# Designing a minibinder against TusB

## The starting design

The starting design is a 64-residue minibinder that lays one of its strands alongside a strand of its target, the sulfurtransferase complex subunit TusB from Methanobacteriales. All structures here are computed, so every effect on binding is a prediction, not a measurement.

Target sequence: MRVGYIVTKTPAENGFNTFMQFLKLYMKKEEVYVYLIGDGVYCARKGHQQSVKIQKIIENGRLYALSEDLAARGISPGQTFPGTEIIPGYPELVVSIMEDMAQVLTF

Starting binder: SNEWEVSVEEVGDIVLLRLKKGKKEFIFVFPKEEEEKVKEIAKKLKKNPSQVDTYILYYLLFGN

The predicted pose of the binder on its target:
Amino acid sequence: MRVGYIVTKTPAENGFNTFMQFLKLYMKKEEVYVYLIGDGVYCARKGHQQSVKIQKIIENGRLYALSEDLAARGISPGQTFPGTEIIPGYPELVVSIMEDMAQVLTF
Amino acid sequence: SNEWEVSVEEVGDIVLLRLKKGKKEFIFVFPKEEEEKVKEIAKKLKKNPSQVDTYILYYLLFGN
Repeated sequence: MRVGYIVTKTPAENGFNTFMQFLKLYMKKEEVYVYLIGDGVYCARKGHQQSVKIQKIIENGRLYALSEDLAARGISPGQTFPGTEIIPGYPELVVSIMEDMAQVLTF
Repeated sequence: SNEWEVSVEEVGDIVLLRLKKGKKEFIFVFPKEEEEKVKEIAKKLKKNPSQVDTYILYYLLFGN
């Protein structure tokens, strides 16, 4: 069963901690799919205090960041963690979430 | 069932909006401070379950 995690919070927000608590319950048993949108794209930018946790997601699953949200915040592809997959637009995001995921959690 | 089922669950300091249709489930996690807003959303969606797909898409486009 594929479980998707939509994250709209920065690494500094309480919602990020809640996301990580849920993710910890599933990461041992399931391949995780994390979709960074809105302010959540800051999670993909190298250098923040939660970097090790993001790198663990990339190692054990998939990390996606929405292209237009990165661009709106001035984050270039070179500033993101290696292994971050860029989703080019909302149509591709919606298809990935709606067609490929059985359960979707949004933070 | 082929209809969206809508429920609200309070767990500690968070509130969950659960939207389920068959085997597909969306869970929106909110801080408890937003509980009143979540209950209003749930009330609207329970009245019009056919609008749940629109709500999910709207949230992805505008709600974050």

In the binder's third strand, Glu25, Ile27 and Val29 form backbone hydrogen bonds along target Ala102, Val104 and Thr106. Binder Lys24 hydrogen-bonds to the backbone at the end of a target helix, while Phe26 rests against target Ile97, Met98 and Val104. The binder's second helix adds contacts through Leu57, Tyr59, Leu60 and Leu61, and its terminal Asn64 lies against target Thr8 and Ile37.

Each step mutates the best design so far, called the parent.

## Step 1: Tyr59Trp

The Tyr59Trp variant's predicted grip on the target is tighter than before. Tyrosine at this position in the second helix packs only against target Thr106, whereas tryptophan also reaches Ile6, Thr8 and Ile37. The larger ring probably covers this patch better, outweighing the lost contact between binder Leu60 and target Ile97. This variant becomes the parent.

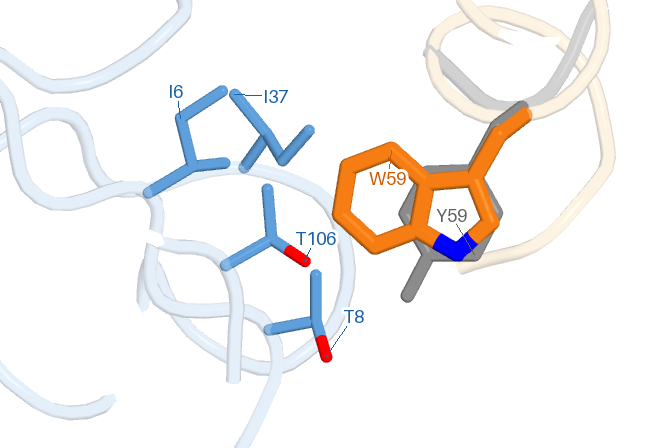
Tyr59Trp, with the old side chain in gray, the new one in orange, and target Ile6, Thr8, Ile37 and Thr106 in blue. Each close-up shows one of several predicted models, with close polar atoms joined by dashes; the text goes by what most predictions agree on, which may be fewer bonds.

## Step 2: Glu25Leu, Phe26Trp, Val29Phe and Trp59Leu

The binder receives Glu25Leu, Phe26Trp, Val29Phe and Trp59Leu together, and the predicted outcome is a steep decline in binding. The variant cannot be placed reliably on the target, so its contacts are unknown. It alters three residues of the pairing strand and removes the helix's tryptophan, but no single mutation can be blamed. The parent stays.

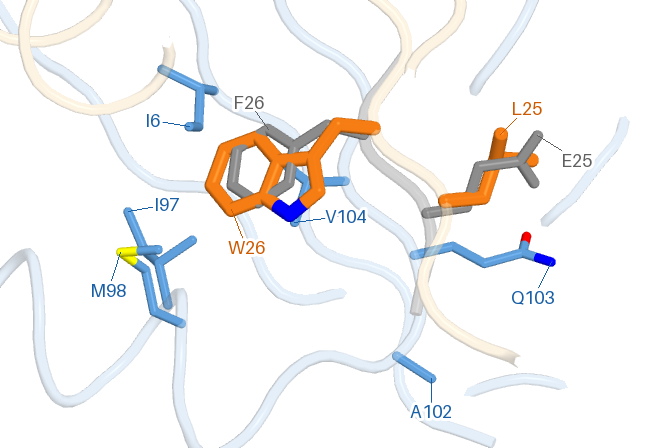
Phe26Trp and Glu25Leu, shown with target Ile6, Ile97, Met98, Ala102, Gln103 and Val104.

## Step 3: Leu60Phe

Modeled next is Leu60Phe, which appears to impair binding. Leucine at this helix position only grazes the target. Phenylalanine packs against target Ile6, Leu93 and Ile97, and its backbone hydrogen-bonds to target Tyr90. These added contacts do not explain the loss, though fitting the rigid ring may carry a cost. Leucine is retained.

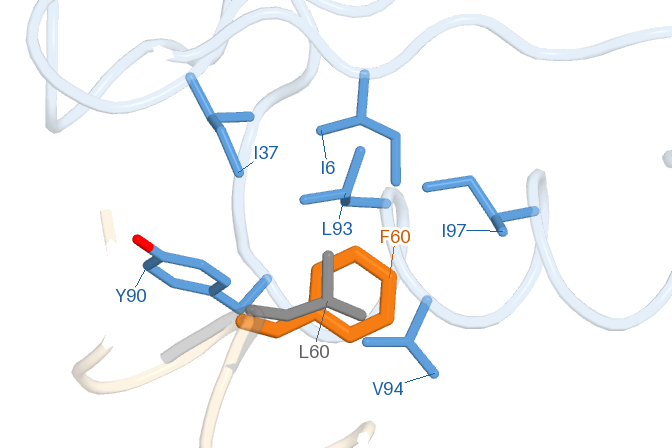
Leu60Phe among target Ile6, Ile37, Tyr90, Leu93, Val94 and Ile97.

## Step 4: Phe26Asn

The prediction for Phe26Asn is a probable loss in affinity. Phenylalanine on the pairing strand covers target Ile97, Met98 and Val104, while asparagine merely brushes Val104. Binder Ile56 gains a contact with target Met98, but binder Lys24 and Ile27 lose some packing. A small polar amide seems a poor match for this hydrophobic patch, and the parent is kept.

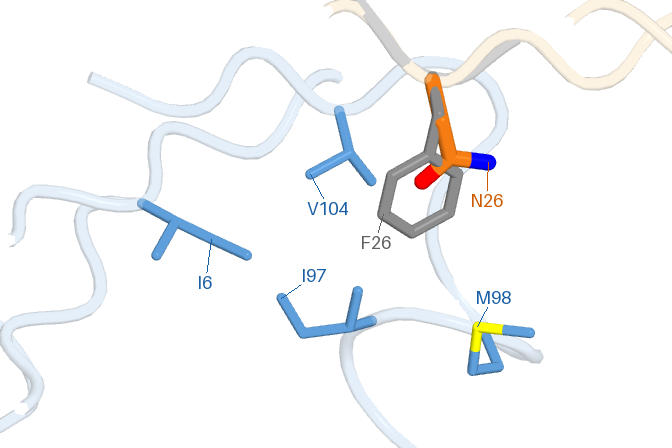
Phe26Asn beside target Ile6, Ile97, Met98 and Val104.

## Step 5: Ile27Thr

With Ile27Thr, predicted binding holds steady. Threonine keeps the backbone bonds to target Val104 and Thr106 and the packing against Leu105. Target Gln103 loses both its contact with this residue and its hydrogen bond to binder Glu25, while binder Ile56 meets target Met98. Threonine is beta-branched like isoleucine, which may help it preserve the strand. The parent is unchanged.

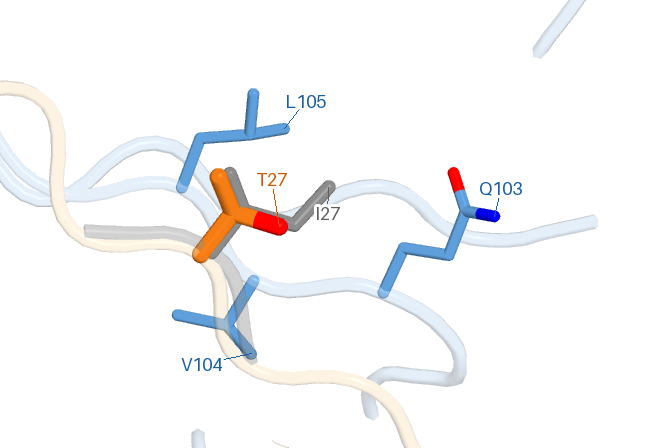
Ile27Thr beside target Gln103, Val104 and Leu105.

## Step 6: Phe26Trp

The Phe26Trp variant's modeled grip is about as tight as the parent's. Tryptophan keeps phenylalanine's contacts, reaches target Ile6 and hydrogen-bonds to target Thr106. Elsewhere in the binder, Ile56 and Leu60 gain packing while Lys24 and Ile27 lose some. Phenylalanine apparently covers the patch well enough, and it stays. This mutation alone does not reproduce the decline in step 2.

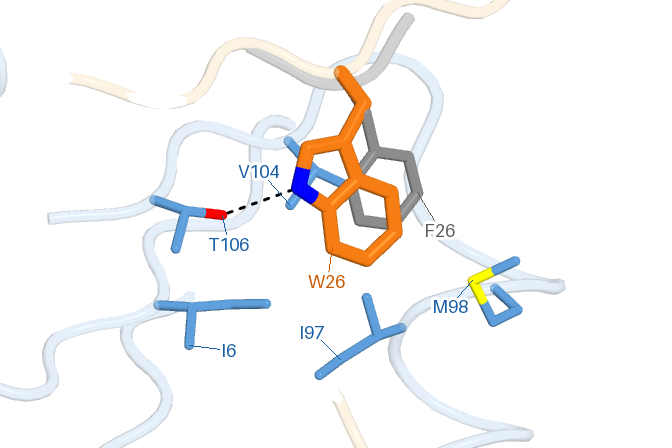
Phe26Trp with target Ile6, Ile97, Met98, Val104 and Thr106.

## Step 7: Lys23Ile, Glu25His, Phe26Tyr and Ile27Gln

Lys23Ile, Glu25His, Phe26Tyr and Ile27Gln are made together, and the computed outcome is a large decline in binding. Binder loop position 23 still hardly meets the target, and the strand's backbone bonds survive. However, binder positions 25 and 27 lose their contacts with target Gln103, and the new tyrosine keeps target Val104 but loses Ile97 and Met98. Target Met98 now touches binder Ile56 and Leu60 instead of packing against Lys24.

Backbone pairing alone thus seems insufficient, although the four effects cannot be separated. None of these mutations is kept.

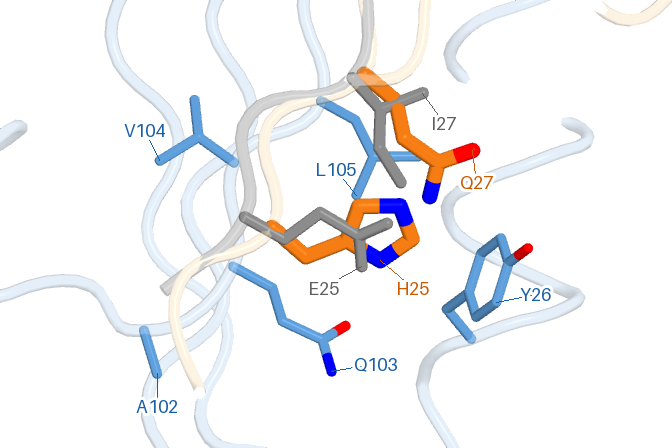
Ile27Gln and Glu25His, with the target's Tyr26, Ala102, Gln103, Val104 and Leu105.

## Step 8: Gly63Pro

Gly63Pro, when modeled, appears to enhance binding. Glycine in the binder's terminal loop makes no lasting contact, whereas proline packs against target Thr8 and Ile37, taking over from binder Asn64. Its ring offers a nonpolar surface and restricts the backbone, and either property could help. This variant becomes the parent.

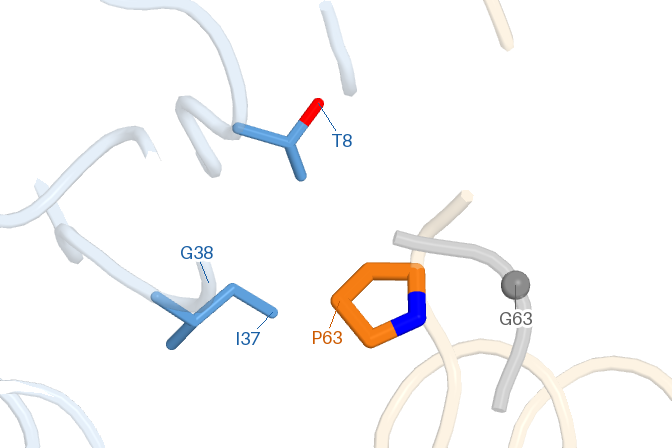
Gly63Pro beside target Thr8, Ile37 and Gly38.

## Step 9: Phe30Tyr

Phe30Tyr probably makes no real difference to predicted affinity. Neither ring at this third-strand position stays in contact with the target, so the added hydroxyl has no evident partner there. Phenylalanine stays.

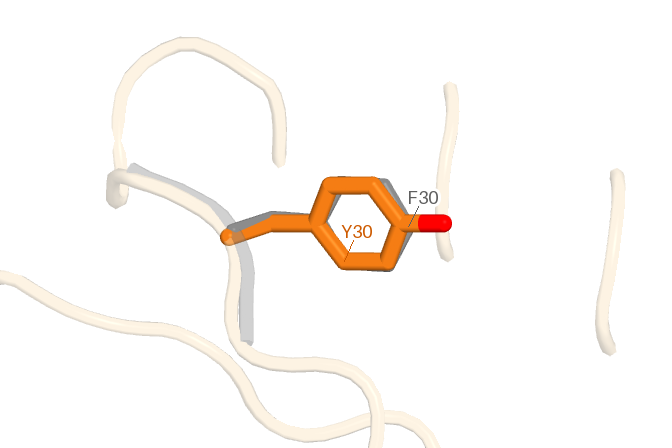
Phe30Tyr, with no target residue near enough to draw.

## Step 10: Glu25Gln

With Glu25Gln, binding is expected to stay level. The neutral amide keeps the strand's backbone bonds to target Ala102 and Val104 but loses the hydrogen bond to Gln103. That bond and the negative charge therefore seem to contribute little. The parent is retained.

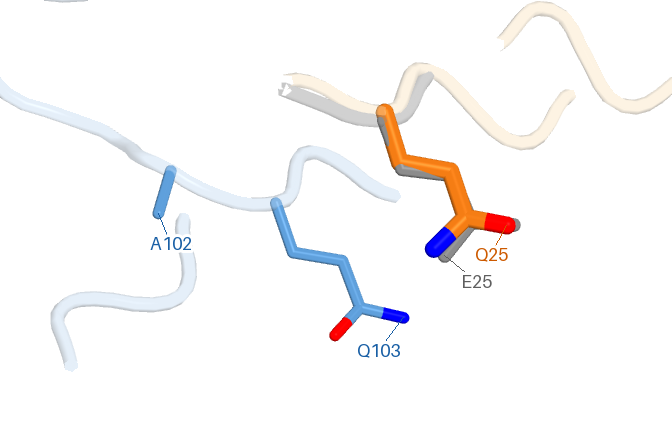
Glu25Gln beside target Ala102 and Gln103.

## Step 11: Glu3Thr

The Glu3Thr variant's computed grip is essentially unchanged. This loop near the binder's amino terminus does not engage the target with either residue, which probably explains why removing the charge matters little. The mutation is not carried forward.

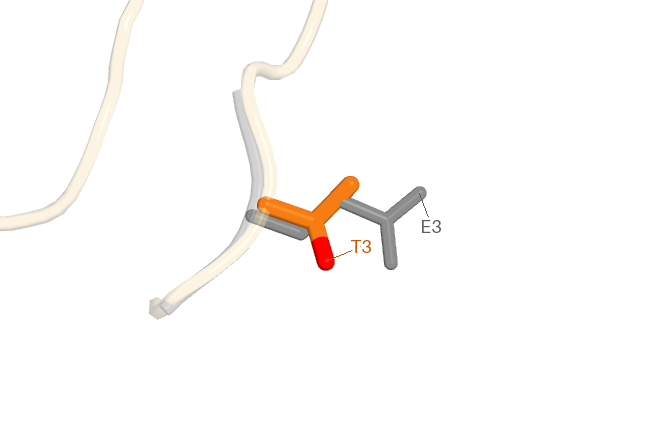
Glu3Thr, with no target residue within drawing range.

## Step 12: Pro63Gln

The binder is given Pro63Gln, and the predicted outcome is a decline in binding. The loop's packing against target Thr8 and Ile37 dwindles to a glancing touch on Thr8. Since glycine and glutamine both fall short of proline, the site seems to favor the compact, rigid ring rather than just any side chain. Proline stays.

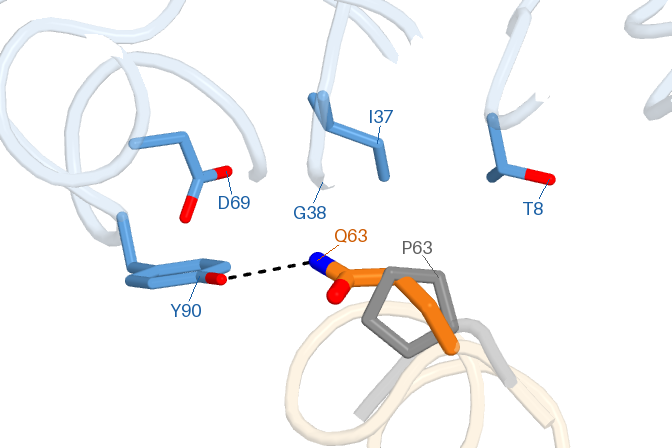
Pro63Gln with target Thr8, Ile37, Gly38, Asp69 and Tyr90.

## Step 13: Val8Phe, Gln51Leu, Tyr55Phe and Leu61Arg

Modeled together, Val8Phe, Gln51Leu, Tyr55Phe and Leu61Arg appear to enhance binding. Binder position 8, in the first strand, and positions 51 and 55, in the second helix, make no persistent target contact before or after. Further along that helix, arginine keeps leucine's packing against target Tyr90, loses the backbone hydrogen bond to it, and forms a salt bridge with target Glu68.

Arginine can pack with its long stem while its charged tip reaches an acid. This is a plausible source of the gain, but the mutation is not tested alone, and the others might act through the binder's fold. All four pass into the new parent.

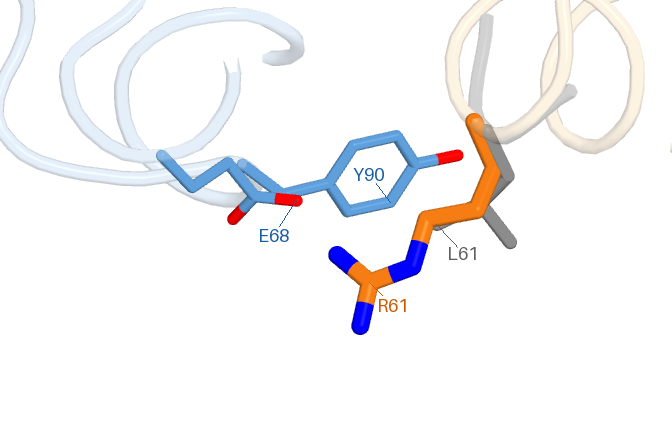
Leu61Arg beside target Glu68 and Tyr90.

## Step 14: Phe62Tyr

The prediction for Phe62Tyr is probably no real change in affinity. Although this loop residue lies between binder Arg61 and Pro63, neither phenylalanine nor the more polar tyrosine holds a contact with the target. The parent stays.

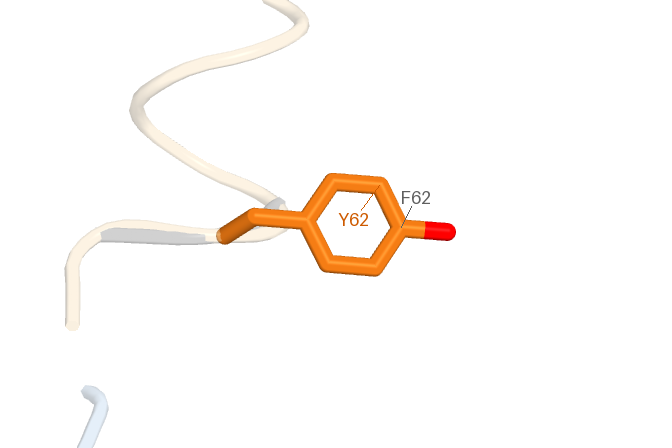
Phe62Tyr, with no target residue close enough to show.

## Step 15: Ile14Val

With Ile14Val, modeled binding holds steady. Both side chains reach from the binder's second strand to target Phe22, so isoleucine's extra carbon appears dispensable. The parent keeps isoleucine.

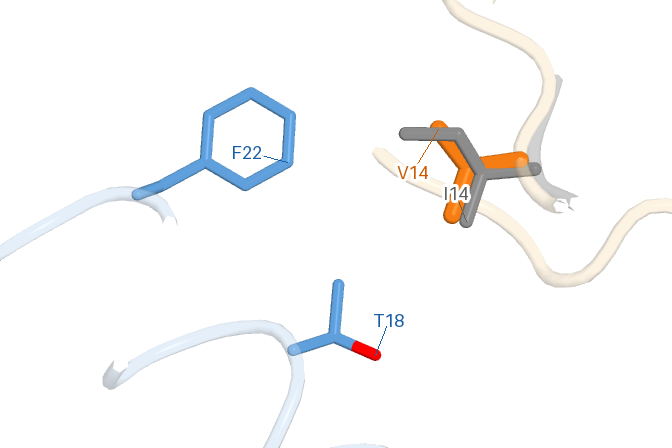
Ile14Val beside target Thr18 and Phe22.

## Step 16: Asp53Glu

The Asp53Glu variant's predicted grip is much the same as before. Aspartate in the second helix only skims target Met98, and the longer glutamate does likewise. Neither acid is a natural partner for that nonpolar side chain. The parent is unchanged.

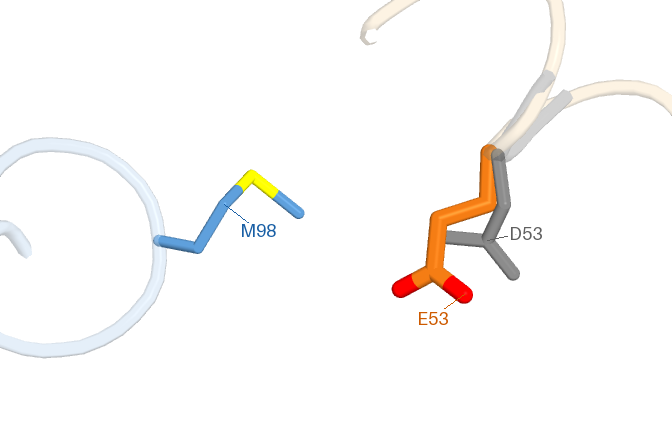
Asp53Glu near target Met98.

## The resulting design

The best design is the parent formed in step 13, carrying Val8Phe, Gln51Leu, Tyr55Phe, Tyr59Trp, Leu61Arg and Gly63Pro. It is predicted to bind far better than the starting design, and its interface is modeled with confidence.

Final binder: SNEWEVSFEEVGDIVLLRLKKGKKEFIFVFPKEEEEKVKEIAKKLKKNPSLVDTFILYWLRFPN

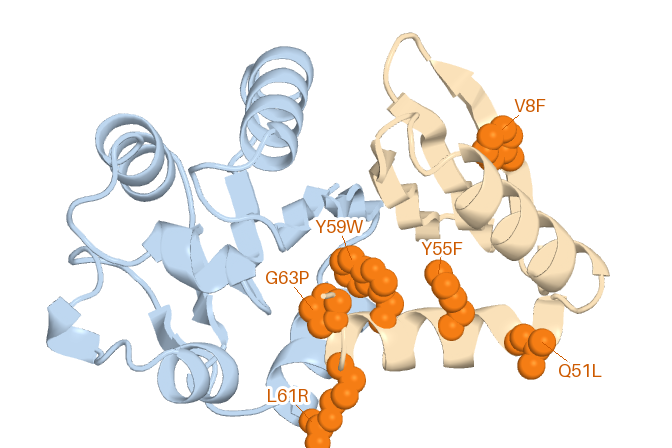
The whole final complex, with the target in pale blue, the binder in pale orange and side chains that differ from the start as orange spheres.

## What TusB wants from a binder

The predictions favor a binder strand whose positions 25, 27 and 29 pair with the backbone of target Ala102, Val104 and Thr106. Glutamine at 25 or threonine at 27 is tolerated. Binder position 26 does best with a large hydrophobic ring, phenylalanine or tryptophan, over target Ile97, Met98 and Val104.

Beyond the strand, the models favor tryptophan at binder position 59, against target Ile6, Thr8 and Thr106, and proline at 63, against target Thr8 and Ile37. Arginine at 61 suits target Glu68 and Tyr90, though its support comes only from a combined change. Single mutations at binder positions 3, 14, 30, 53 and 62 make little predicted difference.

The predictions argue against asparagine at 26, glutamine or glycine at 63, and phenylalanine at 60 despite its added contacts. They also counsel caution in rewriting several residues of the pairing strand at once, since both variants that do so are computed to bind far worse.